The target was a bacterial GFA family protein.

Target sequence: MSSKGITGQCLCGDIKLVVATPPDHFEACHCDMCRRWGGGAFLAFDGGCDVVVTGTPSVYDSSEWAERGFCGSCGSHLFYRIKQNQQYMLPMGLFPELKQTPFTQEIFIDEKPSYYGFANETKKMTGEEAFAAFAAQGRENEE

Starting minibinder sequence: GIRRRVRRAARRALAAIEESGSRELLRMHRRLVRYINENDPDDERLESFIAFFEIMEQIARKRIERLRRAARQ

Folding the sequences together gives this model.
Amino acid sequence: MSSKGITGQCLCGDIKLVVATPPDHFEACHCDMCRRWGGGAFLAFDGGCDVVVTGTPSVYDSSEWAERGFCGSCGSHLFYRIKQNQQYMLPMGLFPELKQTPFTQEIFIDEKPSYYGFANETKKMTGEEAFAAFAAQGRENEE
Amino acid sequence: GIRRRVRRAARRALAAIEESGSRELLRMHRRLVRYINENDPDDERLESFIAFFEIMEQIARKRIERLRRAARQ
């Protein structure tokens, strides 16, 4: 299979990320932690488990579920990584090639404050629904 | 049936969570139980919630093991 991977990097270039399977959609996360981390909704895509990170990110153990990576030199946020399976959720903005990827989902809609919204038509899920969808995906793949 | 399986998964997760001392997992467990009670989900969603309780249980058990290792040091 011919792979057309994509590459992203932090602002200073010290850390690069290579994603083997480019996304066909992305989502916004409205949870309290994502908004505190980045100052707003976290606009990210599922990079899967095959993400290659060059350089040494700083990693913060943010919850029982996940850790968050950032560049210690320039502060760029690099990933949210699920500890259970090492799945990466990656900021859209790190990957300049992704200008046309459709925005299709919003998660943790139950934690979104009222002072902003997106004009896009999206599928919306509560946090419980998003976690359940992730868990169900793992069980189906193991059958 | 499936509601019995949900209750069993929820009880197993809660027991592990309480032993682990994780306030985060306890809060998440309570939220999921409340959501299920308030929304009466269909069987497909209930299967997904069983999987979610199982993941919470796994995380709690790993935390218990970390605490046991720390206590031996």

All structures and binding effects described here were computed, not measured.

The first round made the replacement E47→Y in the binder's third helix, where the glutamate formed a salt bridge and a backbone hydrogen bond with target R139. The change was predicted to be neutral, so the starting design remained the template, the best design so far on which each replacement was made. The tyrosine only grazed R139, which suggested that this particular charge pair contributed little.

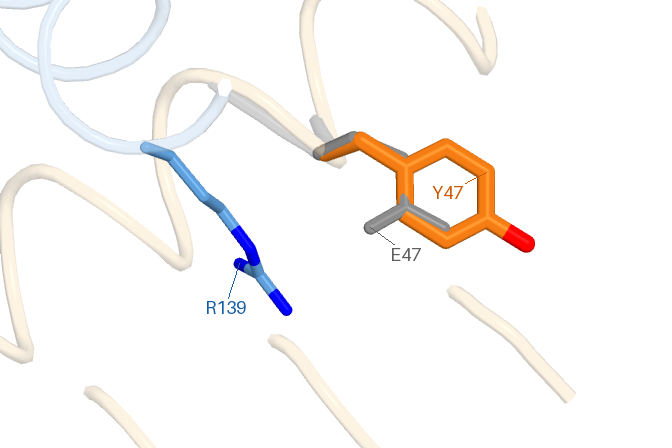
E47→Y beside target R139, with the old side chain in gray, the new one in orange and the target residue in blue. Dashes in these pictures mark polar contacts in a single prediction; some don't hold up in repeat predictions, and the text doesn't count them.

Round two tried F52→M, also in the third helix, where the phenylalanine lay against the target's aromatic W65 and F131. This was predicted to boost binding greatly, and the variant became the template. Methionine kept both contacts and also reached target A135. Its flexible, nonpolar side chain probably followed the contours of this hydrophobic patch better than a rigid ring could.

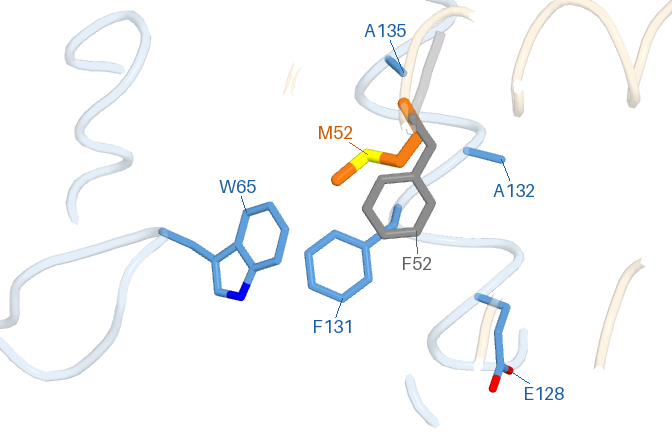
F52→M among target W65, E128, F131, A132 and A135.

In the binder's second helix, Y35 rested against target E128 and E129 and hydrogen-bonded to the latter. Round three's replacement, Y35→K, was strongly disfavored by the calculation. The binder could no longer be placed reliably, leaving no new contacts to interpret. Although lysine might seem a natural partner for two glutamates, its charge apparently could not stand in for the broad ring and hydroxyl of tyrosine.

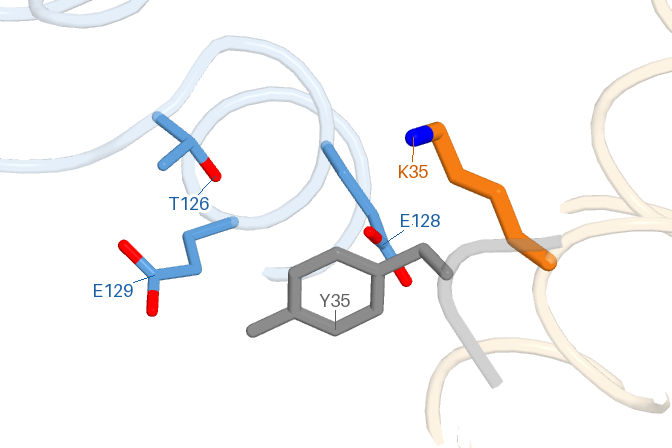
Y35→K with target T126, E128 and E129.

Round four introduced E24→Y in the second helix. The glutamate touched target S63 and E64 and hydrogen-bonded to the E64 backbone, placing two negative charges close together. The predicted effect was neutral, and the template stood. Tyrosine kept both neighbors, added target W65 and removed the like-charge pairing, but lost the hydrogen bond. Contacts around target A135 and R139 also shifted, so gains and losses may have canceled.

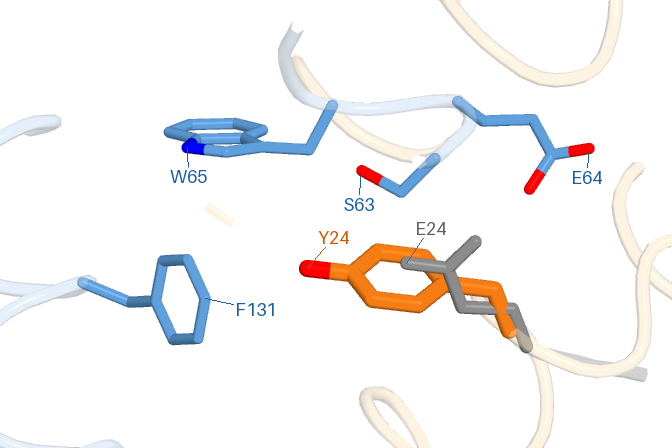
E24→Y with target S63, E64, W65 and F131.

Round five made the replacement M52→Q, at the methionine that contacted target W65, F131 and A135. It was predicted to diminish binding sharply, and methionine stayed. No dependable arrangement of the complex emerged. Glutamine resembles methionine in length and flexibility, so the likely problem was its polar amide, which is costly to remove from water and bury among nonpolar groups.

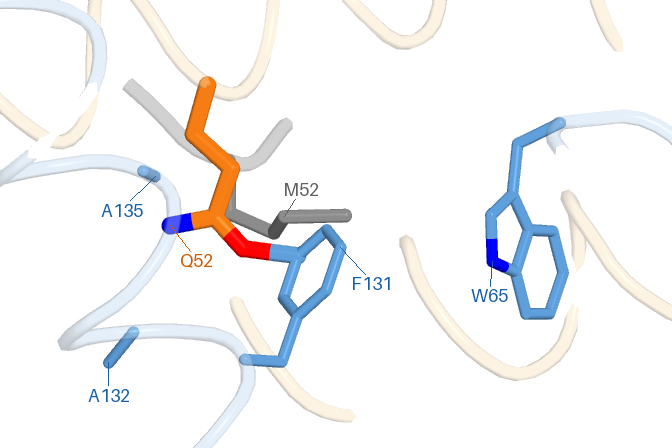
M52→Q among target W65, F131, A132 and A135.

The binder's S48, in the third helix, sat against target A132, and round six tested S48→G. The calculation favored this replacement, which joined M52 in the template. Glycine made only glancing contact with target A132, A135 and A136. It usually destabilizes a helix, but here removing the side chain may have let the binder's helix settle more comfortably against the target's alanine-rich one.

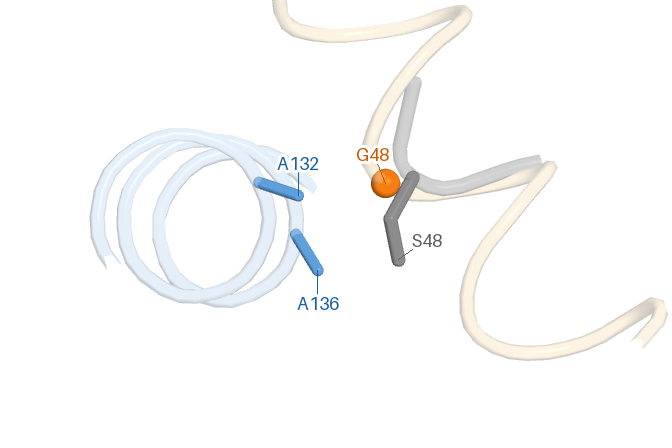
S48→G opposite target A132 and A136.

Round seven moved to the loop before the binder's second helix with S22→K, where the serine hydrogen-bonded to target E64. The replacement was predicted to be highly deleterious and was dropped. With no trustworthy model of the bound state, the cause remained uncertain. A short hydrogen-bonding side chain may have set a local geometry that the long lysine could not reproduce, despite its complementary charge.

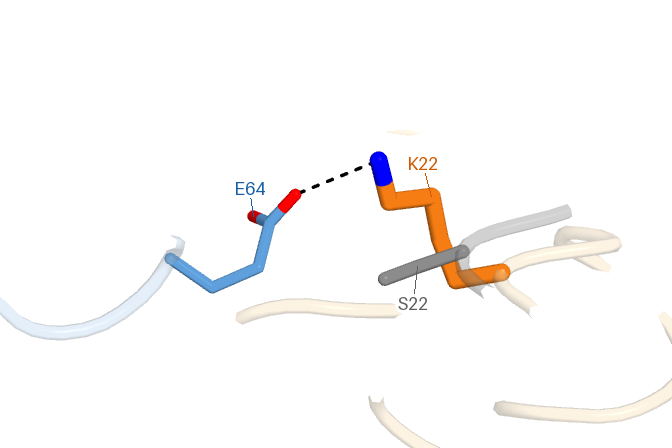
S22→K near target E64.

In round eight, G48→M put a long side chain where the template's glycine just brushed target A132, A135 and A136. The calculation strongly disfavored it, and glycine was retained. Methionine pressed against A132 and A136, while binder E54 lost a salt bridge to target R139 and binder E47 gained a backbone hydrogen bond to that arginine. Since glycine had also outperformed serine, bulk here plausibly wedged the helices apart.

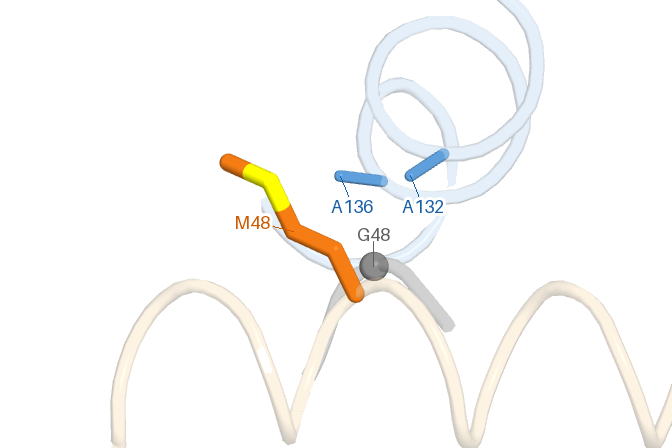
G48→M opposite target A132 and A136.

Round nine tested R61→Q at a third-helix position that had no persistent contact with the target. Predicted binding was essentially unchanged, and so was the template. Glutamine made no lasting contact either, and although binder L25 slipped away from target W65, position 61 seemed to lie outside the working interface.

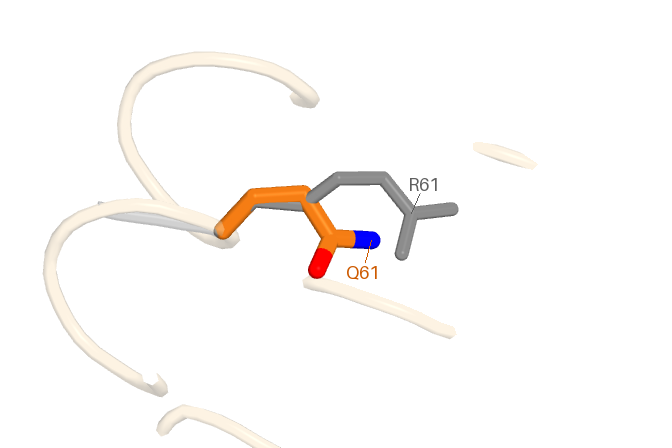
R61→Q, with no target residue close enough to be drawn.

The replacement in round ten was E54→M, at the third-helix glutamate that formed a salt bridge with target R139. It came out neutral in the calculation and was not kept. Methionine merely skimmed the arginine. As at binder position 47, a salt bridge to R139 appeared dispensable, perhaps because water competes well for exposed charges.

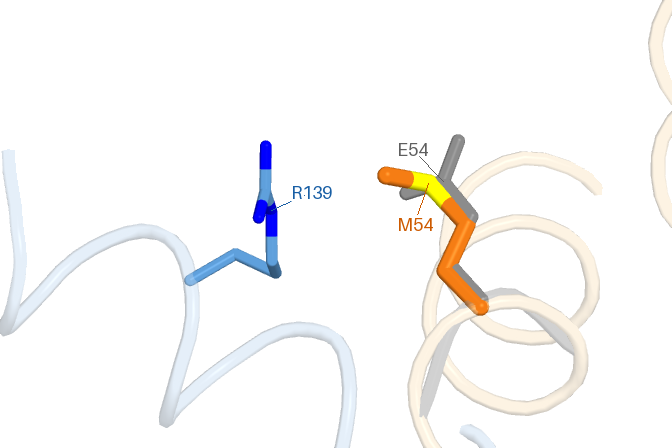
E54→M beside target R139.

Round eleven applied S22→Q to the binder's loop serine, the hydrogen-bond partner of target E64. This was predicted to diminish binding greatly, so serine remained. Glutamine leaned on E64 without making that hydrogen bond. Binder L25 gained a backbone hydrogen bond to E64, but binder R63 lost its salt bridge to it. Taken with the lysine result, this suggested that longer side chains at position 22 upset the polar network around this target glutamate.

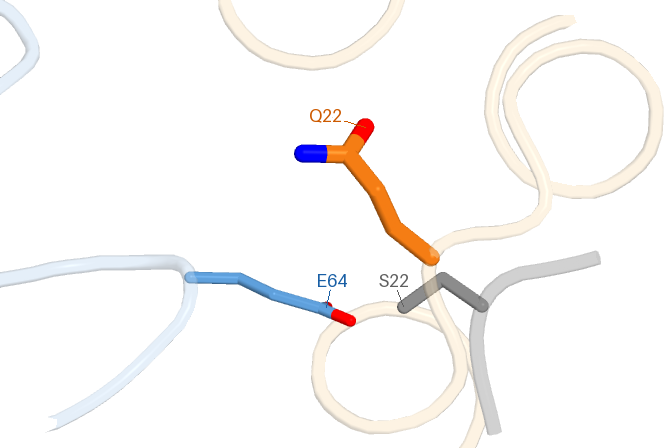
S22→Q near target E64.

Round twelve made the replacement R45→L in the third helix, where the template's arginine had only faint contact with target E129 and A132. It was predicted to be beneficial, and the template now carried L45, G48 and M52. Leucine nestled against E129, while the salt bridge from binder E54 to target R139 disappeared. A glutamate has a nonpolar stem beneath its charge, and leucine may have covered it better than a loosely engaged arginine did.

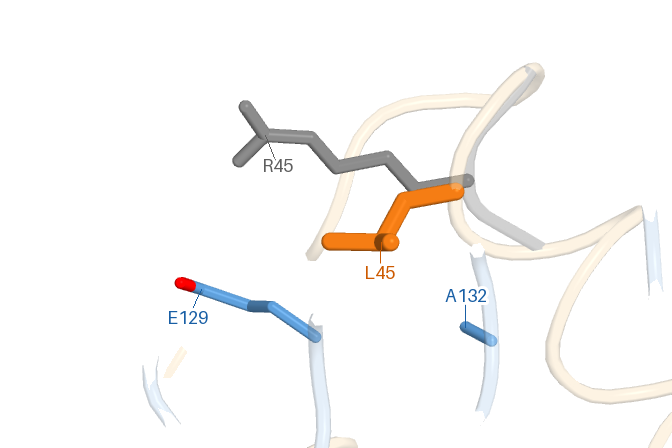
R45→L with target E129 and A132.

In round thirteen, R61→E reversed the charge of a binder residue that still had no steady partner on the target. The calculation was indifferent, and arginine stayed. Glutamate likewise found no partner, supporting the inference that charge at this position mattered little to the interface.

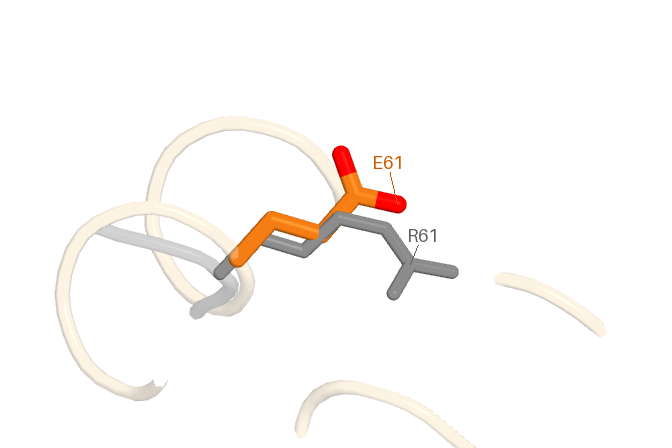
R61→E, with no target residue near enough to appear.

Round fourteen tried H29→F in the second helix, where the histidine made no sustained target contact. The replacement was predicted to be neutral and was not adopted. Phenylalanine also stayed clear of the target. Elsewhere, target W65 exchanged its contact with binder E24 for one with binder M52, and binder E54 regained its salt bridge to target R139, shifts that apparently amounted to little.

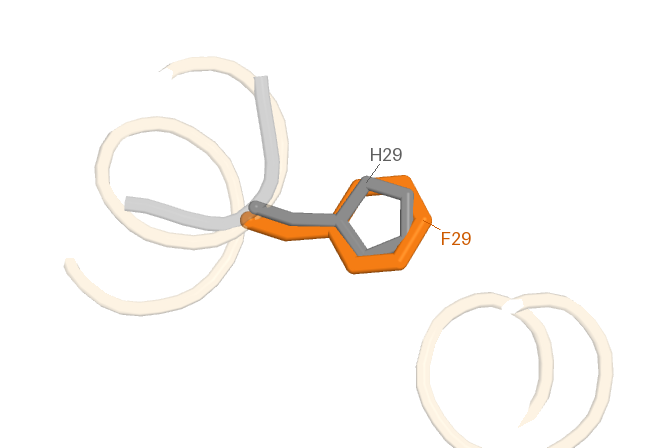
H29→F, with no target residue within drawing range.

Round fifteen introduced M52→W, where the methionine in the current template lay against target F131 and A135. The calculation disfavored it, and methionine was kept. Tryptophan touched both residues as well as target W65 and I82, while target R139 switched its salt bridge from binder E47 to E54. Wider contact thus did not mean better predicted binding. Like the original phenylalanine, the ring system was probably too rigid or bulky for a close fit.

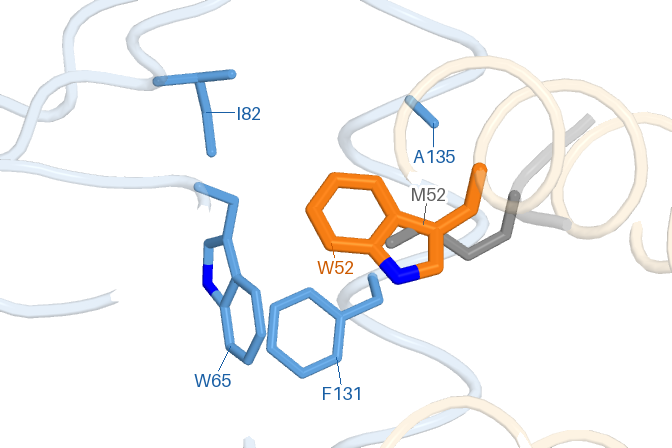
M52→W among target W65, I82, F131 and A135.

With E24→D, round sixteen shortened the binder glutamate that contacted target S63, E64 and W65 and hydrogen-bonded to the E64 backbone. No appreciable change in binding was predicted, and the template held. Aspartate scarcely reached S63 and E64. The loss of packing and of the hydrogen bond may have been offset by less repulsion from E64.

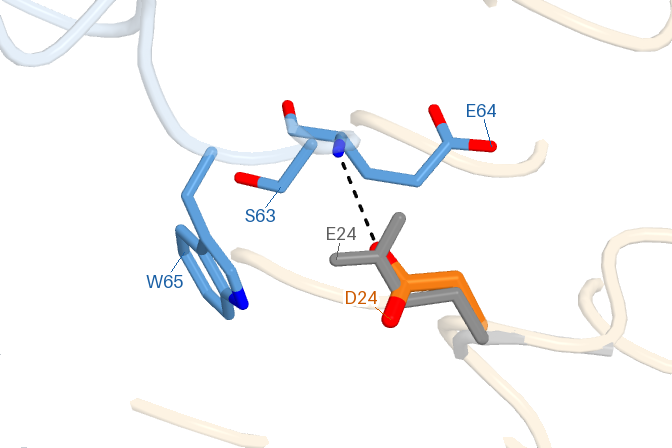
E24→D with target S63, E64 and W65.

In the binder's first helix, R5 held its positive charge near that of target R139. Round seventeen's replacement, R5→L, was neither favored nor disfavored by the calculation and was not carried forward. Leucine had no regular target contact. Target W65 again traded binder E24 for M52, and binder L45 lost its contact with target E129. Any repulsion between the arginines was probably mild, or its relief was balanced by those shifts.

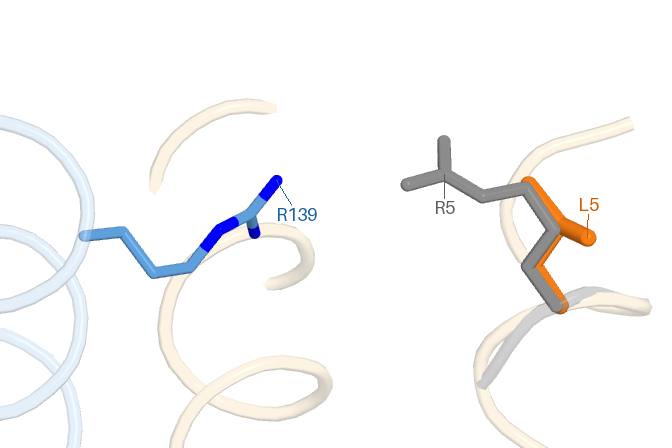
R5→L with target R139.

Round eighteen repeated E24→Y on the updated template, where the glutamate touched target S63, W65 and the like-charged E64, and hydrogen-bonded to the E64 backbone. Again the replacement was predicted to be neutral, and glutamate stayed. Tyrosine kept the same neighbors without the hydrogen bond. Binder M52 gained contact with W65, but binder L25 and M28 lost theirs, and L25 also left E64, so the ring may simply have redistributed the packing.

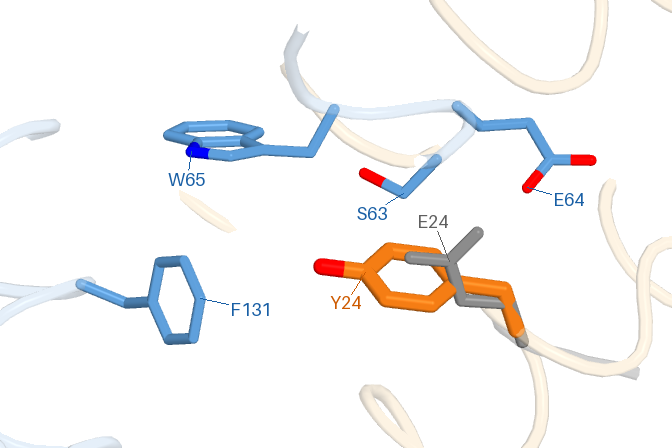
E24→Y on the updated template, with target S63, E64, W65 and F131.

The best design overall combined R45→L, S48→G and F52→M. The calculation strongly favored it over the starting design and modelled its interface with confidence.

Final sequence: GIRRRVRRAARRALAAIEESGSRELLRMHRRLVRYINENDPDDELLEGFIAMFEIMEQIARKRIERLRRAARQ

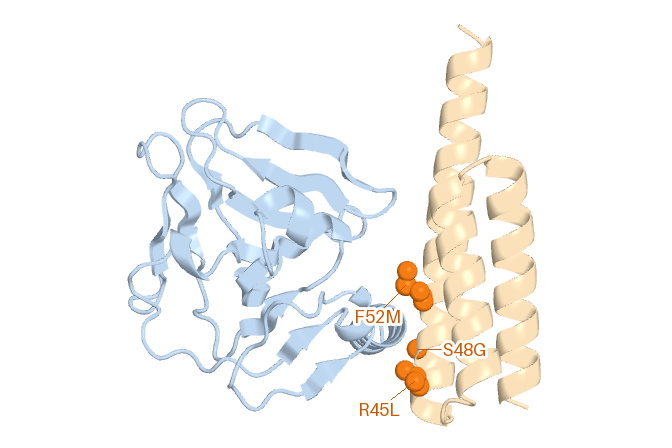
The whole final complex, with the target in pale blue, the binder in pale orange and the side chains that differ from the start as orange spheres.

Taken together, the predictions favored a binder whose second and third helices fitted closely against the target's helix from E128 to A136 and its loop bearing E64 and W65. At binder position 52, facing target F131 and A135, they preferred flexible, nonpolar methionine to aromatic rings or a polar amide. They favored glycine at 48, opposite the target's alanines, and leucine over arginine at 45, beside target E129. They also favored keeping tyrosine at 35 against target E128 and E129, and a small hydrogen-bonding serine at 22 next to target E64.

Binder L25, M28, L32, F49, A51, I55 and I59 supplied further nonpolar packing in the model, while binder R31 paired with target D110, E111 and E128, and binder R63 with target E64. None of these was replaced, so their individual importance went untested. Binder positions 5, 24, 29, 47, 54 and 61 tolerated the replacements tried without a predicted gain. The predictions argued against adding bulk at 48, placing a ring or a polar group at 52, lengthening the side chain at 22, and putting lysine at 22 or 35 merely because the neighboring target surface was acidic.